Editing a nanobody against a Staphylococcaceae N-acetyltransferase

The target is an N-acetyltransferase from Staphylococcaceae: MSTLAIKYKDEFLGVVTAYWEDKKSRWIECGIVIYKSNEWEKGLGYRIFKEWIYYLFQETNANRIGISTWSGNIRMVKVAKKVGMIEEGRIRQGRFVRGSFYDAIRMGILREEWNNL

The starting nanobody, numbered sequentially rather than by an antibody scheme: QVQLVESGGGMVQPGGSLRLSCAASGFTDNILYMSWVRRAPGKGPEWVSTILIENGDPSYADSVKGRFTISRDNAKNTLYLQMNSLKPEDTALYYCTALVLKRRRGLREFIEYWGQGTQVTVSS

Co-folded model of the target and the binder:
Amino acid sequence: MSTLAIKYKDEFLGVVTAYWEDKKSRWIECGIVIYKSNEWEKGLGYRIFKEWIYYLFQETNANRIGISTWSGNIRMVKVAKKVGMIEEGRIRQGRFVRGSFYDAIRMGILREEWNNL
Amino acid sequence: QVQLVESGGGMVQPGGSLRLSCAASGFTDNILYMSWVRRAPGKGPEWVSTILIENGDPSYADSVKGRFTISRDNAKNTLYLQMNSLKPEDTALYYCTALVLKRRRGLREFIEYWGQGTQVTVSS
């Protein structure tokens, strides 16, 4: 299960990640961390995440690709919805971040859903 | 319990070299990558270098390419930054960081741990 660097002209922008939550159930959990945000990078998270999901479905037998995020990470929630993920669970006040409580959010997309986009 | 402890800072003249170390301990979850980040007086944090733990792939900020080398000793669980051809603008507090994927109580999150920093001063 892998972590890959996101690089642009040799500049480190962040990572994409994936691991089998349950290989027998064909379920991958994935992630993306981009530490730079500027005007040219507004759509970068979406494009990279979309390509990552494409790669994971192409190179594995995964049926489900999911993410875990939180209610304060509005950008990740929007990116996930834009690639076709559905919110599947919300654990109220499941995250404590910098002195405040936020919801933990689970989202995912199925192979069949991805193939029909 | 989780600790990142930097060492190897000090005073050095321009053109000199230093090697920073960061001892990592208490990590029970996967570290995805480790980084060096520096903070010059009166400035915000500036990313310096990152190494992926899985394959050792290094990355550098333009300002340090060719002068700095990031490496890791897996046996000692220690991150290094070899700094050569030091310049006054390299003066800063240097932090070691680690990005960890933590899975607890049905939650999954990325957590970035920071050390306390080690001072590097480059001056005549």

All structures and outcomes here are computed predictions, not measurements, and real binding may differ.

1. L52V/P58E comes out ahead in the prediction and becomes the working design. In the binder's CDR2, the shorter Val52 keeps leucine's contact with target Ala5 and also meets Thr3. Pro58 only grazes target Lys7, whereas Glu58 forms a backbone hydrogen bond with it, and binder Glu54 now rests against target Ser2. The loop may sit better along this target strand, though neither edit can be credited alone.

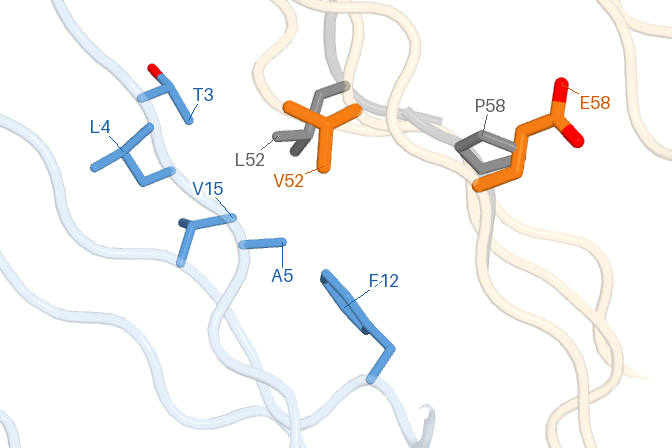
L52V/P58E near target Thr3, Ala5 and Phe12, with old side chains gray, new ones orange and target residues blue. Here and below, any dashes link polar atoms that lie close in one sampled model; the text goes by what most predictions agree on, which may be fewer bonds.

2. E54Q/E58T/R108T gives a predicted gain, and all three edits are kept. Binder Gln54 and Thr58 preserve the hydrogen bonds to target Thr3 and Lys7, so neither bond needs an acidic side chain. In CDR3, Arg108 lies against target Tyr19 and Ser68 and bonds to the Cys30 backbone, while Thr108 hardly reaches that surface. These thinner contacts do not explain the gain.

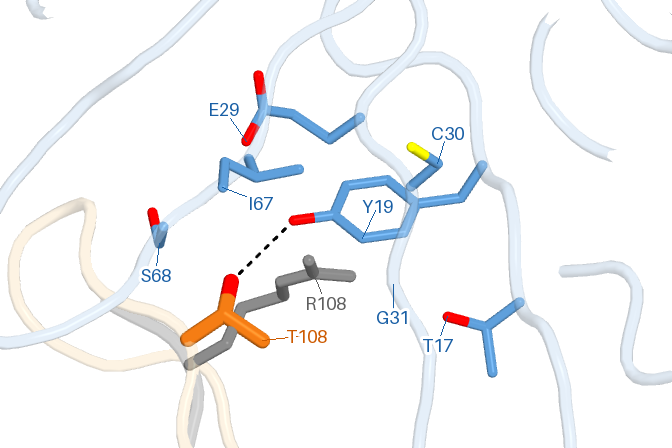
R108T beside target Tyr19, Cys30 and Ser68.

3. T50V/F110D/E112D falls behind in the prediction and is dropped. Binder Val50 meets target Phe12 as threonine does, and Asp112 loses only a faint contact with target Tyr35. Binder Asp110 still touches target Val33, but puts a charge where an aromatic ring covered a nonpolar side chain. That mismatch is a plausible cause, although it is not tested alone.

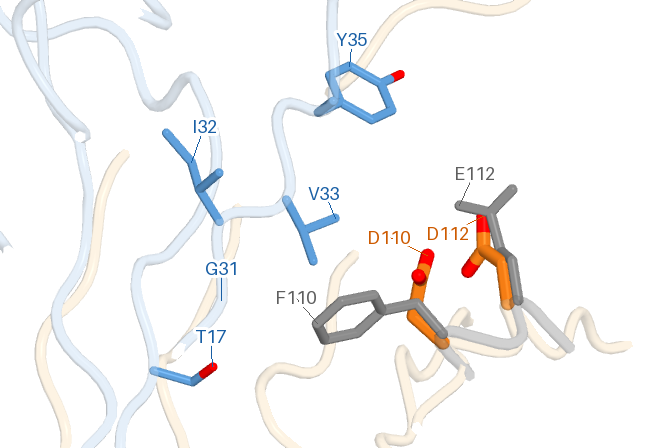
F110D/E112D near target Thr17, Val33 and Tyr35.

4. Y33A/V52A brings a large predicted loss, and the working design stands. Before the edits, Tyr33 in CDR1 lies against target Phe12 and Val15, and binder Val52 against target Ala5. Afterward the nanobody cannot be placed reliably. Trimming both side chains to methyl groups probably removes too much cover from this hydrophobic patch.

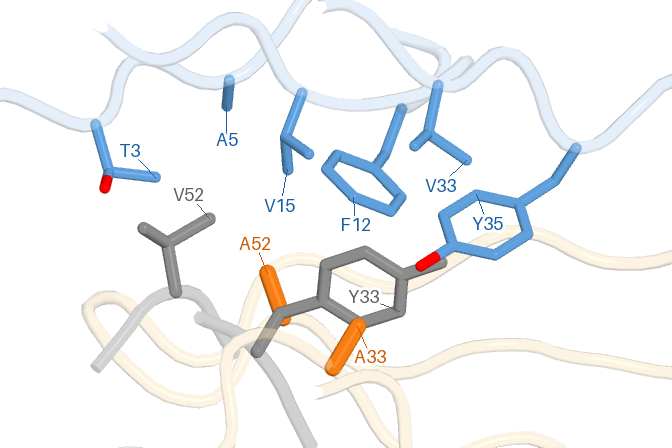
Y33A/V52A with target Ala5, Phe12 and Val15.

5. D29E/L107F/E109D leaves the prediction about level and is not adopted. Binder position 29 has no lasting target contact with either acid. In CDR3, Phe107 trades leucine's contact with target Ala104 for one with Arg95. Binder Asp109 no longer lies against that arginine but keeps the salt bridge, suggesting that a shorter acid can serve here.

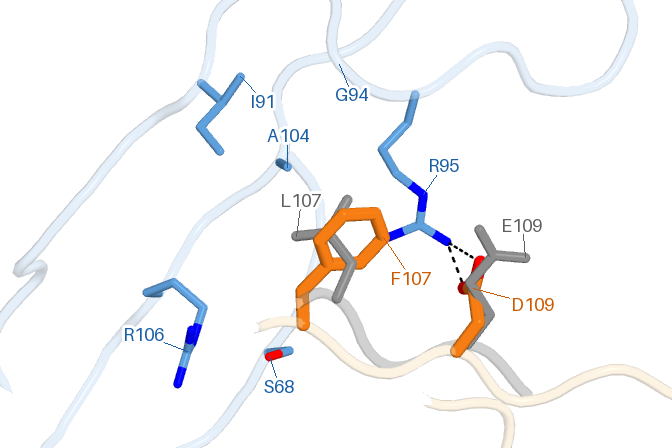
L107F/E109D beside target Arg95 and Ala104.

6. L107F/F110Y comes out ahead in the prediction and is carried forward. Binder Phe107 now reaches target Arg95 as well as Ala104. Binder Tyr110 keeps a ring against target Val33 and adds a hydrogen bond to Thr17, which phenylalanine's side chain cannot make. Binder Leu101 and Thr108 gain contacts with target Tyr19 and Ser68 respectively, while binder Leu32 and Val52 lose theirs with target Thr17 and Ala5. The new hydroxyl may help, but variant 5 carries other edits and is not a clean comparison.

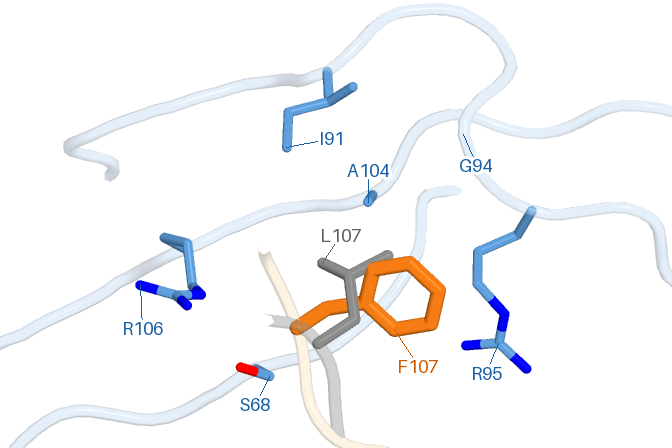
L107F among target Ile91, Arg95 and Ala104.

7. L32D/G106E/E109A lands far behind in the prediction and is discarded. In the working design, binder Leu32 skims target Thr3 and Thr17, binder Gly106 makes a backbone hydrogen bond to target Arg106, and binder Glu109 pairs with target Arg95. The variant has no dependable bound arrangement. Alanine cannot keep the salt bridge and glutamate may restrict the loop, but their shares of the loss are unknown.

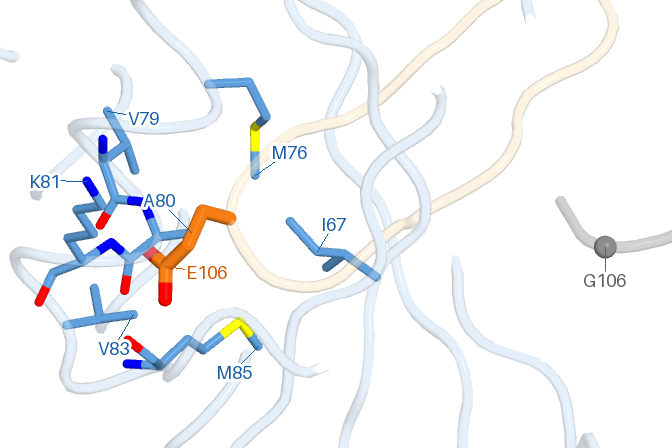
G106E, with the variant laid onto the earlier design's pose and target Ile67, Met76 and Val79 drawn.

8. L99Q/L101Q makes little predicted difference, so the working design stays. In CDR3, Gln99 still meets target Val33, and Gln101 keeps target Tyr19 while giving up Met1. Binder Leu32 settles against target Thr3 and Thr17, and binder Arg103 loses its salt bridge to target Glu21. Glutamine's methylene groups seem able to replace part of leucine's packing.

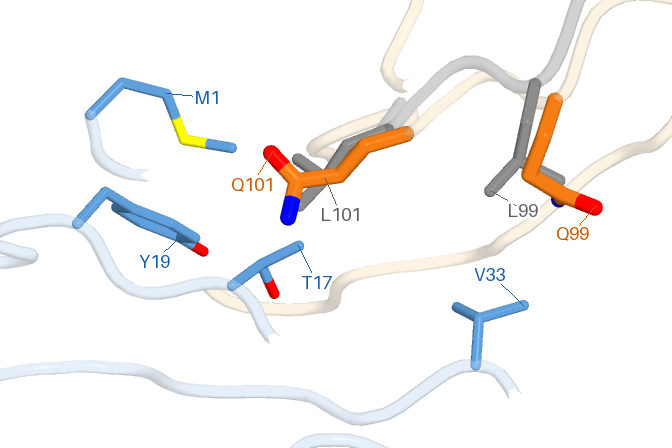
L99Q/L101Q near target Met1, Tyr19 and Val33.

9. With F107H/E109M/E112V, the predicted loss is large and nothing is kept. The edits put a smaller, more polar ring where binder Phe107 meets target Arg95 and Ala104, and remove the charge that pairs binder Glu109 with that arginine. Binder Glu112 only brushes target Tyr35 beforehand. No trustworthy complex emerges, and disruption around target Arg95 is a possible cause shared with variant 7.

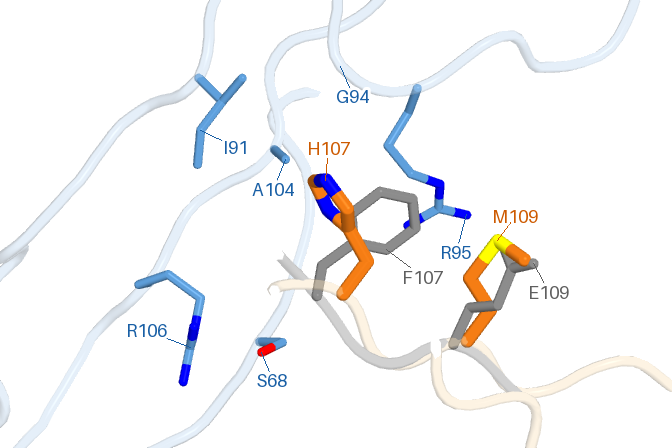
F107H/E109M beside target Arg95, Ala104 and Arg106.

10. N30S/S59P/Y110H comes out far behind in the prediction and is set aside. Binder Asn30 is peripheral, but Ser59 hydrogen-bonds to target Lys7 and touches Phe12, while binder Tyr110 engages target Thr17 and Val33. Proline removes serine's hydroxyl and constrains the backbone, and histidine offers less nonpolar surface than tyrosine. Either could matter, but the variant's placement is too uncertain to show new contacts.

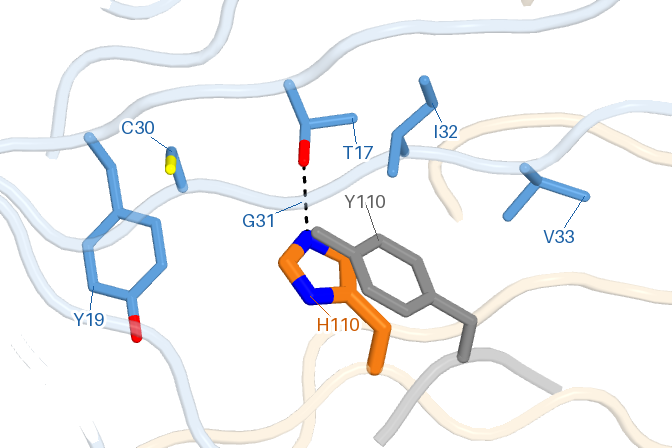
Y110H near target Thr17, Tyr19 and Val33.

11. Y33W/S59A/Y110E produces a large predicted loss and is not retained. With no reliable complex, the explanation rests on the old contacts. Tryptophan may crowd the space binder Tyr33 fills beside target Phe12 and Val15, and alanine cannot make serine's side-chain hydrogen bond to target Lys7. Binder Glu110 would bring an acid to target Val33, as in variant 3.

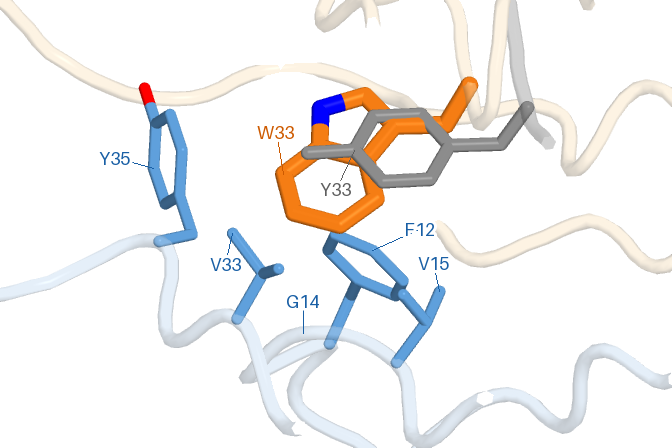
Y33W beside target Phe12, Val15 and Tyr35.

12. G56S/L101Q is about even with the working design in the prediction and does not replace it. Position 56 in CDR2 has no settled target contact before or after. Binder Gln101 only skims target Met1 and Tyr19, where leucine packs, and the bridge from binder Arg103 to target Glu21 disappears again. These contacts appear to contribute little.

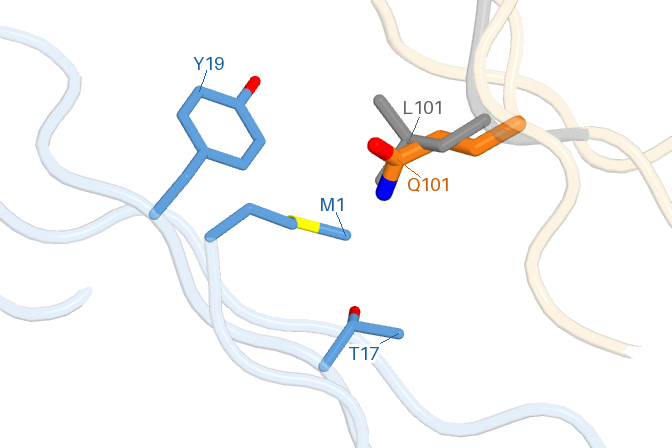
L101Q with target Met1, Thr17 and Tyr19.

13. L32Y/S59M falls far behind in the prediction and is dropped. Binder Leu32 makes only glancing contacts, so a tyrosine might not fit there, while methionine replaces the small hydrogen-bonding Ser59 beside target Lys7 and Phe12. The nanobody again has no convincing placement. Variants 10, 11 and 13 all lose Ser59 and fare badly, which points toward that residue without isolating it.

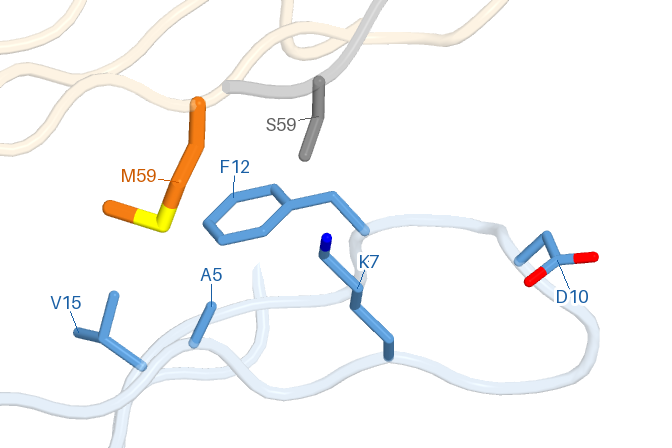
S59M near target Lys7, Asp10 and Phe12.

14. L101Q/T108P yields no clear predicted change and is not adopted. Binder Pro108 rests on target Ser68 but lacks threonine's hydrogen bonds to Tyr19 and Ser68, and binder Gln101 withdraws from target Met1 and Tyr19. Binder Val52 regains target Ala5, while binder Gln54, Arg103 and Tyr110 lose their links to target Ser2, Glu21 and Thr17 respectively. Hydrogen bonds can evidently be lost without an overall cost.

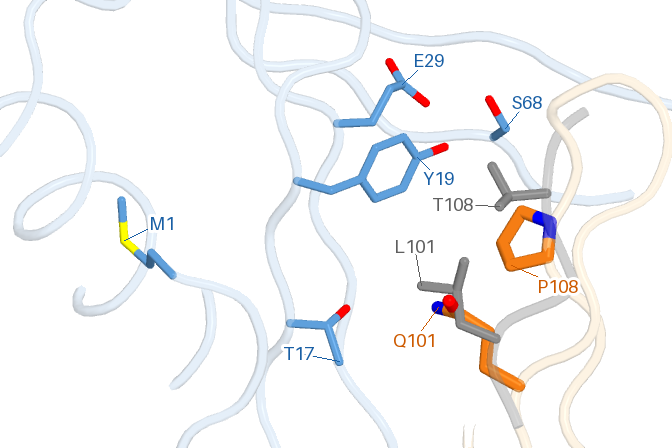
L101Q/T108P beside target Thr17, Tyr19 and Ser68.

15. After Q54E/L101Q, the prediction is essentially unchanged, and the working design stands. Binder Glu54 keeps glutamine's contacts with target Ser2 and the Thr3 backbone, and also bonds to the Thr3 side chain. Binder Gln101 again loosens from target Met1 and Tyr19, and the bridge to target Glu21 is lost. Position 54 seems to accept an acid or an amide.

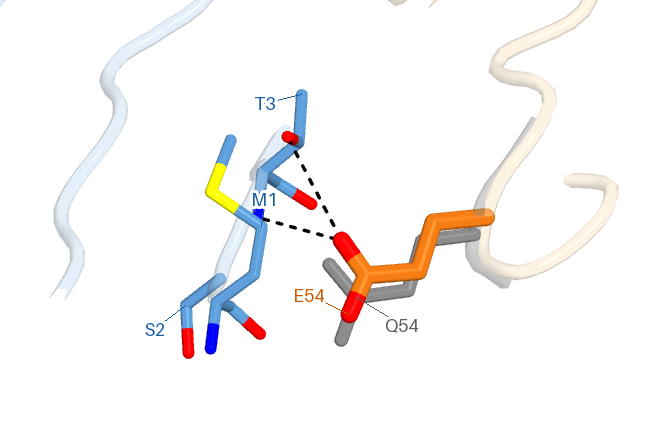
Q54E next to target Met1, Ser2 and Thr3.

16. L101Q/R105G/T108P gives a predicted gain and becomes the working design. It differs from variant 14 only by R105G, so that edit makes the difference in this background. Binder Arg105 has no stable target contact, and Gly105 merely grazes target Arg106. Glycine may let CDR3 bend more easily, or help by removing a positive charge near that arginine. Binder Pro108 meets target Ser68, while binder Gln101 hardly reaches target Met1. Binder Val52 regains target Ala5, framework Lys65 pairs with target Asp10, and binder Arg103 trades its bridge to target Glu21 for a hydrogen bond to Tyr19. Binder Gln54 and Gly106 lose their packing with target Ser2 and hydrogen bond to target Arg106 respectively.

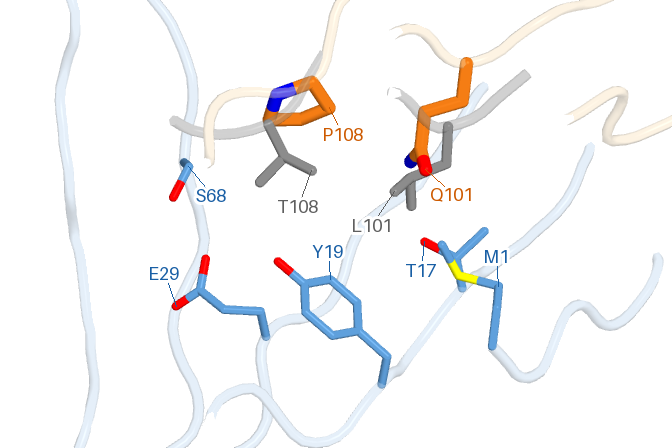
L101Q/T108P with target Met1, Tyr19 and Ser68.

17. D57I/L99W/F107K suffers a large predicted loss and is discarded. Isoleucine cannot keep the salt bridge from binder Asp57 to target Lys7, and tryptophan adds bulk where binder Leu99 meets target Val33. Binder Phe107 by now nestles among target Ser68, Ile91, Ala104, Ile105 and Arg106, where lysine would replace its ring with a positive charge beside an arginine. Each is a plausible cause, and no reliable structure is available to separate them.

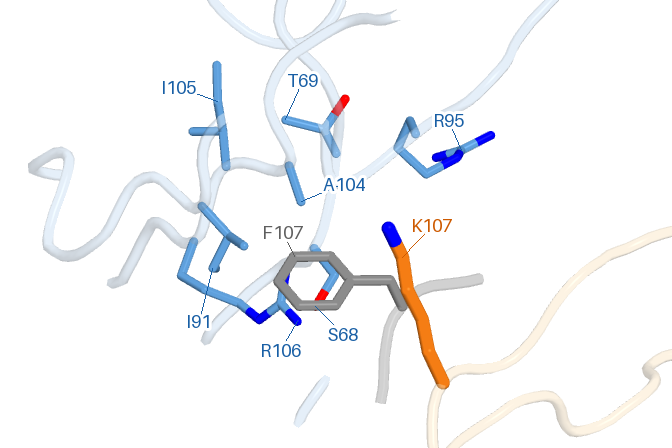
F107K among target Ile91, Ala104, Ile105 and Arg106.

18. G105N/G106E/F107W comes out far behind in the prediction and is not kept. Binder Trp107 touches the same target residues as phenylalanine, Asn105 has no lasting contact, and binder Glu106 only brushes target Arg106. The contacts therefore explain little. Replacing both glycines may strain the loop, and G106E also appears in the large loss of variant 7, but the bigger ring could contribute too.

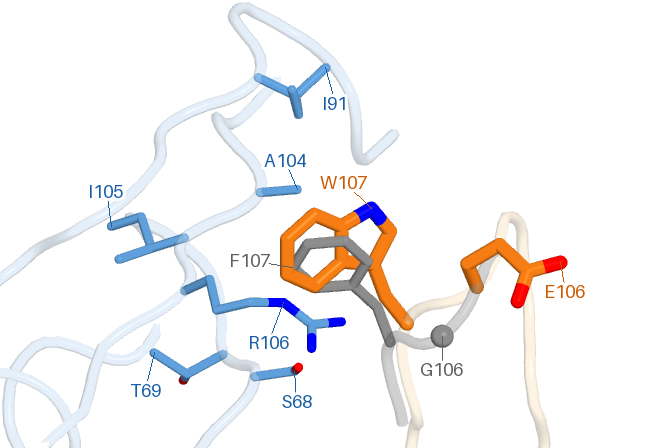
G106E/F107W near target Ser68, Ile91 and Arg106.

The best design overall is variant 16, which is far ahead of the start in the prediction and has a confidently modelled interface. It carries L52V/E54Q/P58T/L101Q/R105G/L107F/R108P/F110Y.

Its sequence is: QVQLVESGGGMVQPGGSLRLSCAASGFTDNILYMSWVRRAPGKGPEWVSTIVIQNGDTSYADSVKGRFTISRDNAKNTLYLQMNSLKPEDTALYYCTALVQKRRGGFPEYIEYWGQGTQVTVSS

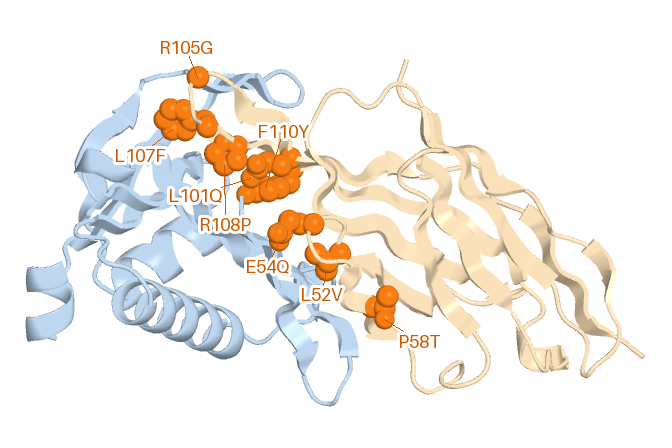
The whole final complex, with the target pale blue, the binder pale orange and side chains that differ from the start as orange spheres.

Against this target, the predictions favor hydrophobic cover flanked by polar contacts. Binder Tyr33, Trp47 and Thr50 cover target Phe12, with Val52 on target Thr3 and Ala5. Target Lys7 is held by an acid at binder position 57, a backbone hydrogen bond at 58 and a small hydroxyl side chain at 59. Glutamine or glutamate at binder position 54 bonds to the target Thr3 backbone, and binder Lys65 pairs with target Asp10.

In CDR3, the predictions favor Phe107 against the surface around target Ile91 and Ala104, and Tyr110 alongside Leu99 on target Val33. They also favor glycines at binder positions 105 and 106 and a compact residue at 108, while 101 tolerates glutamine. An acid at binder position 109 seems worth keeping, although its bridge to target Arg95 is not among the final design's main contacts.

The changes to avoid are charges at binder positions 107 and 110, resizing Tyr33, replacing Ser59 or Gly106, and removing the acids at 57 and 109. Each of these warnings is inferred from variants with several edits, so the most persuasive are those that recur across different predicted losses.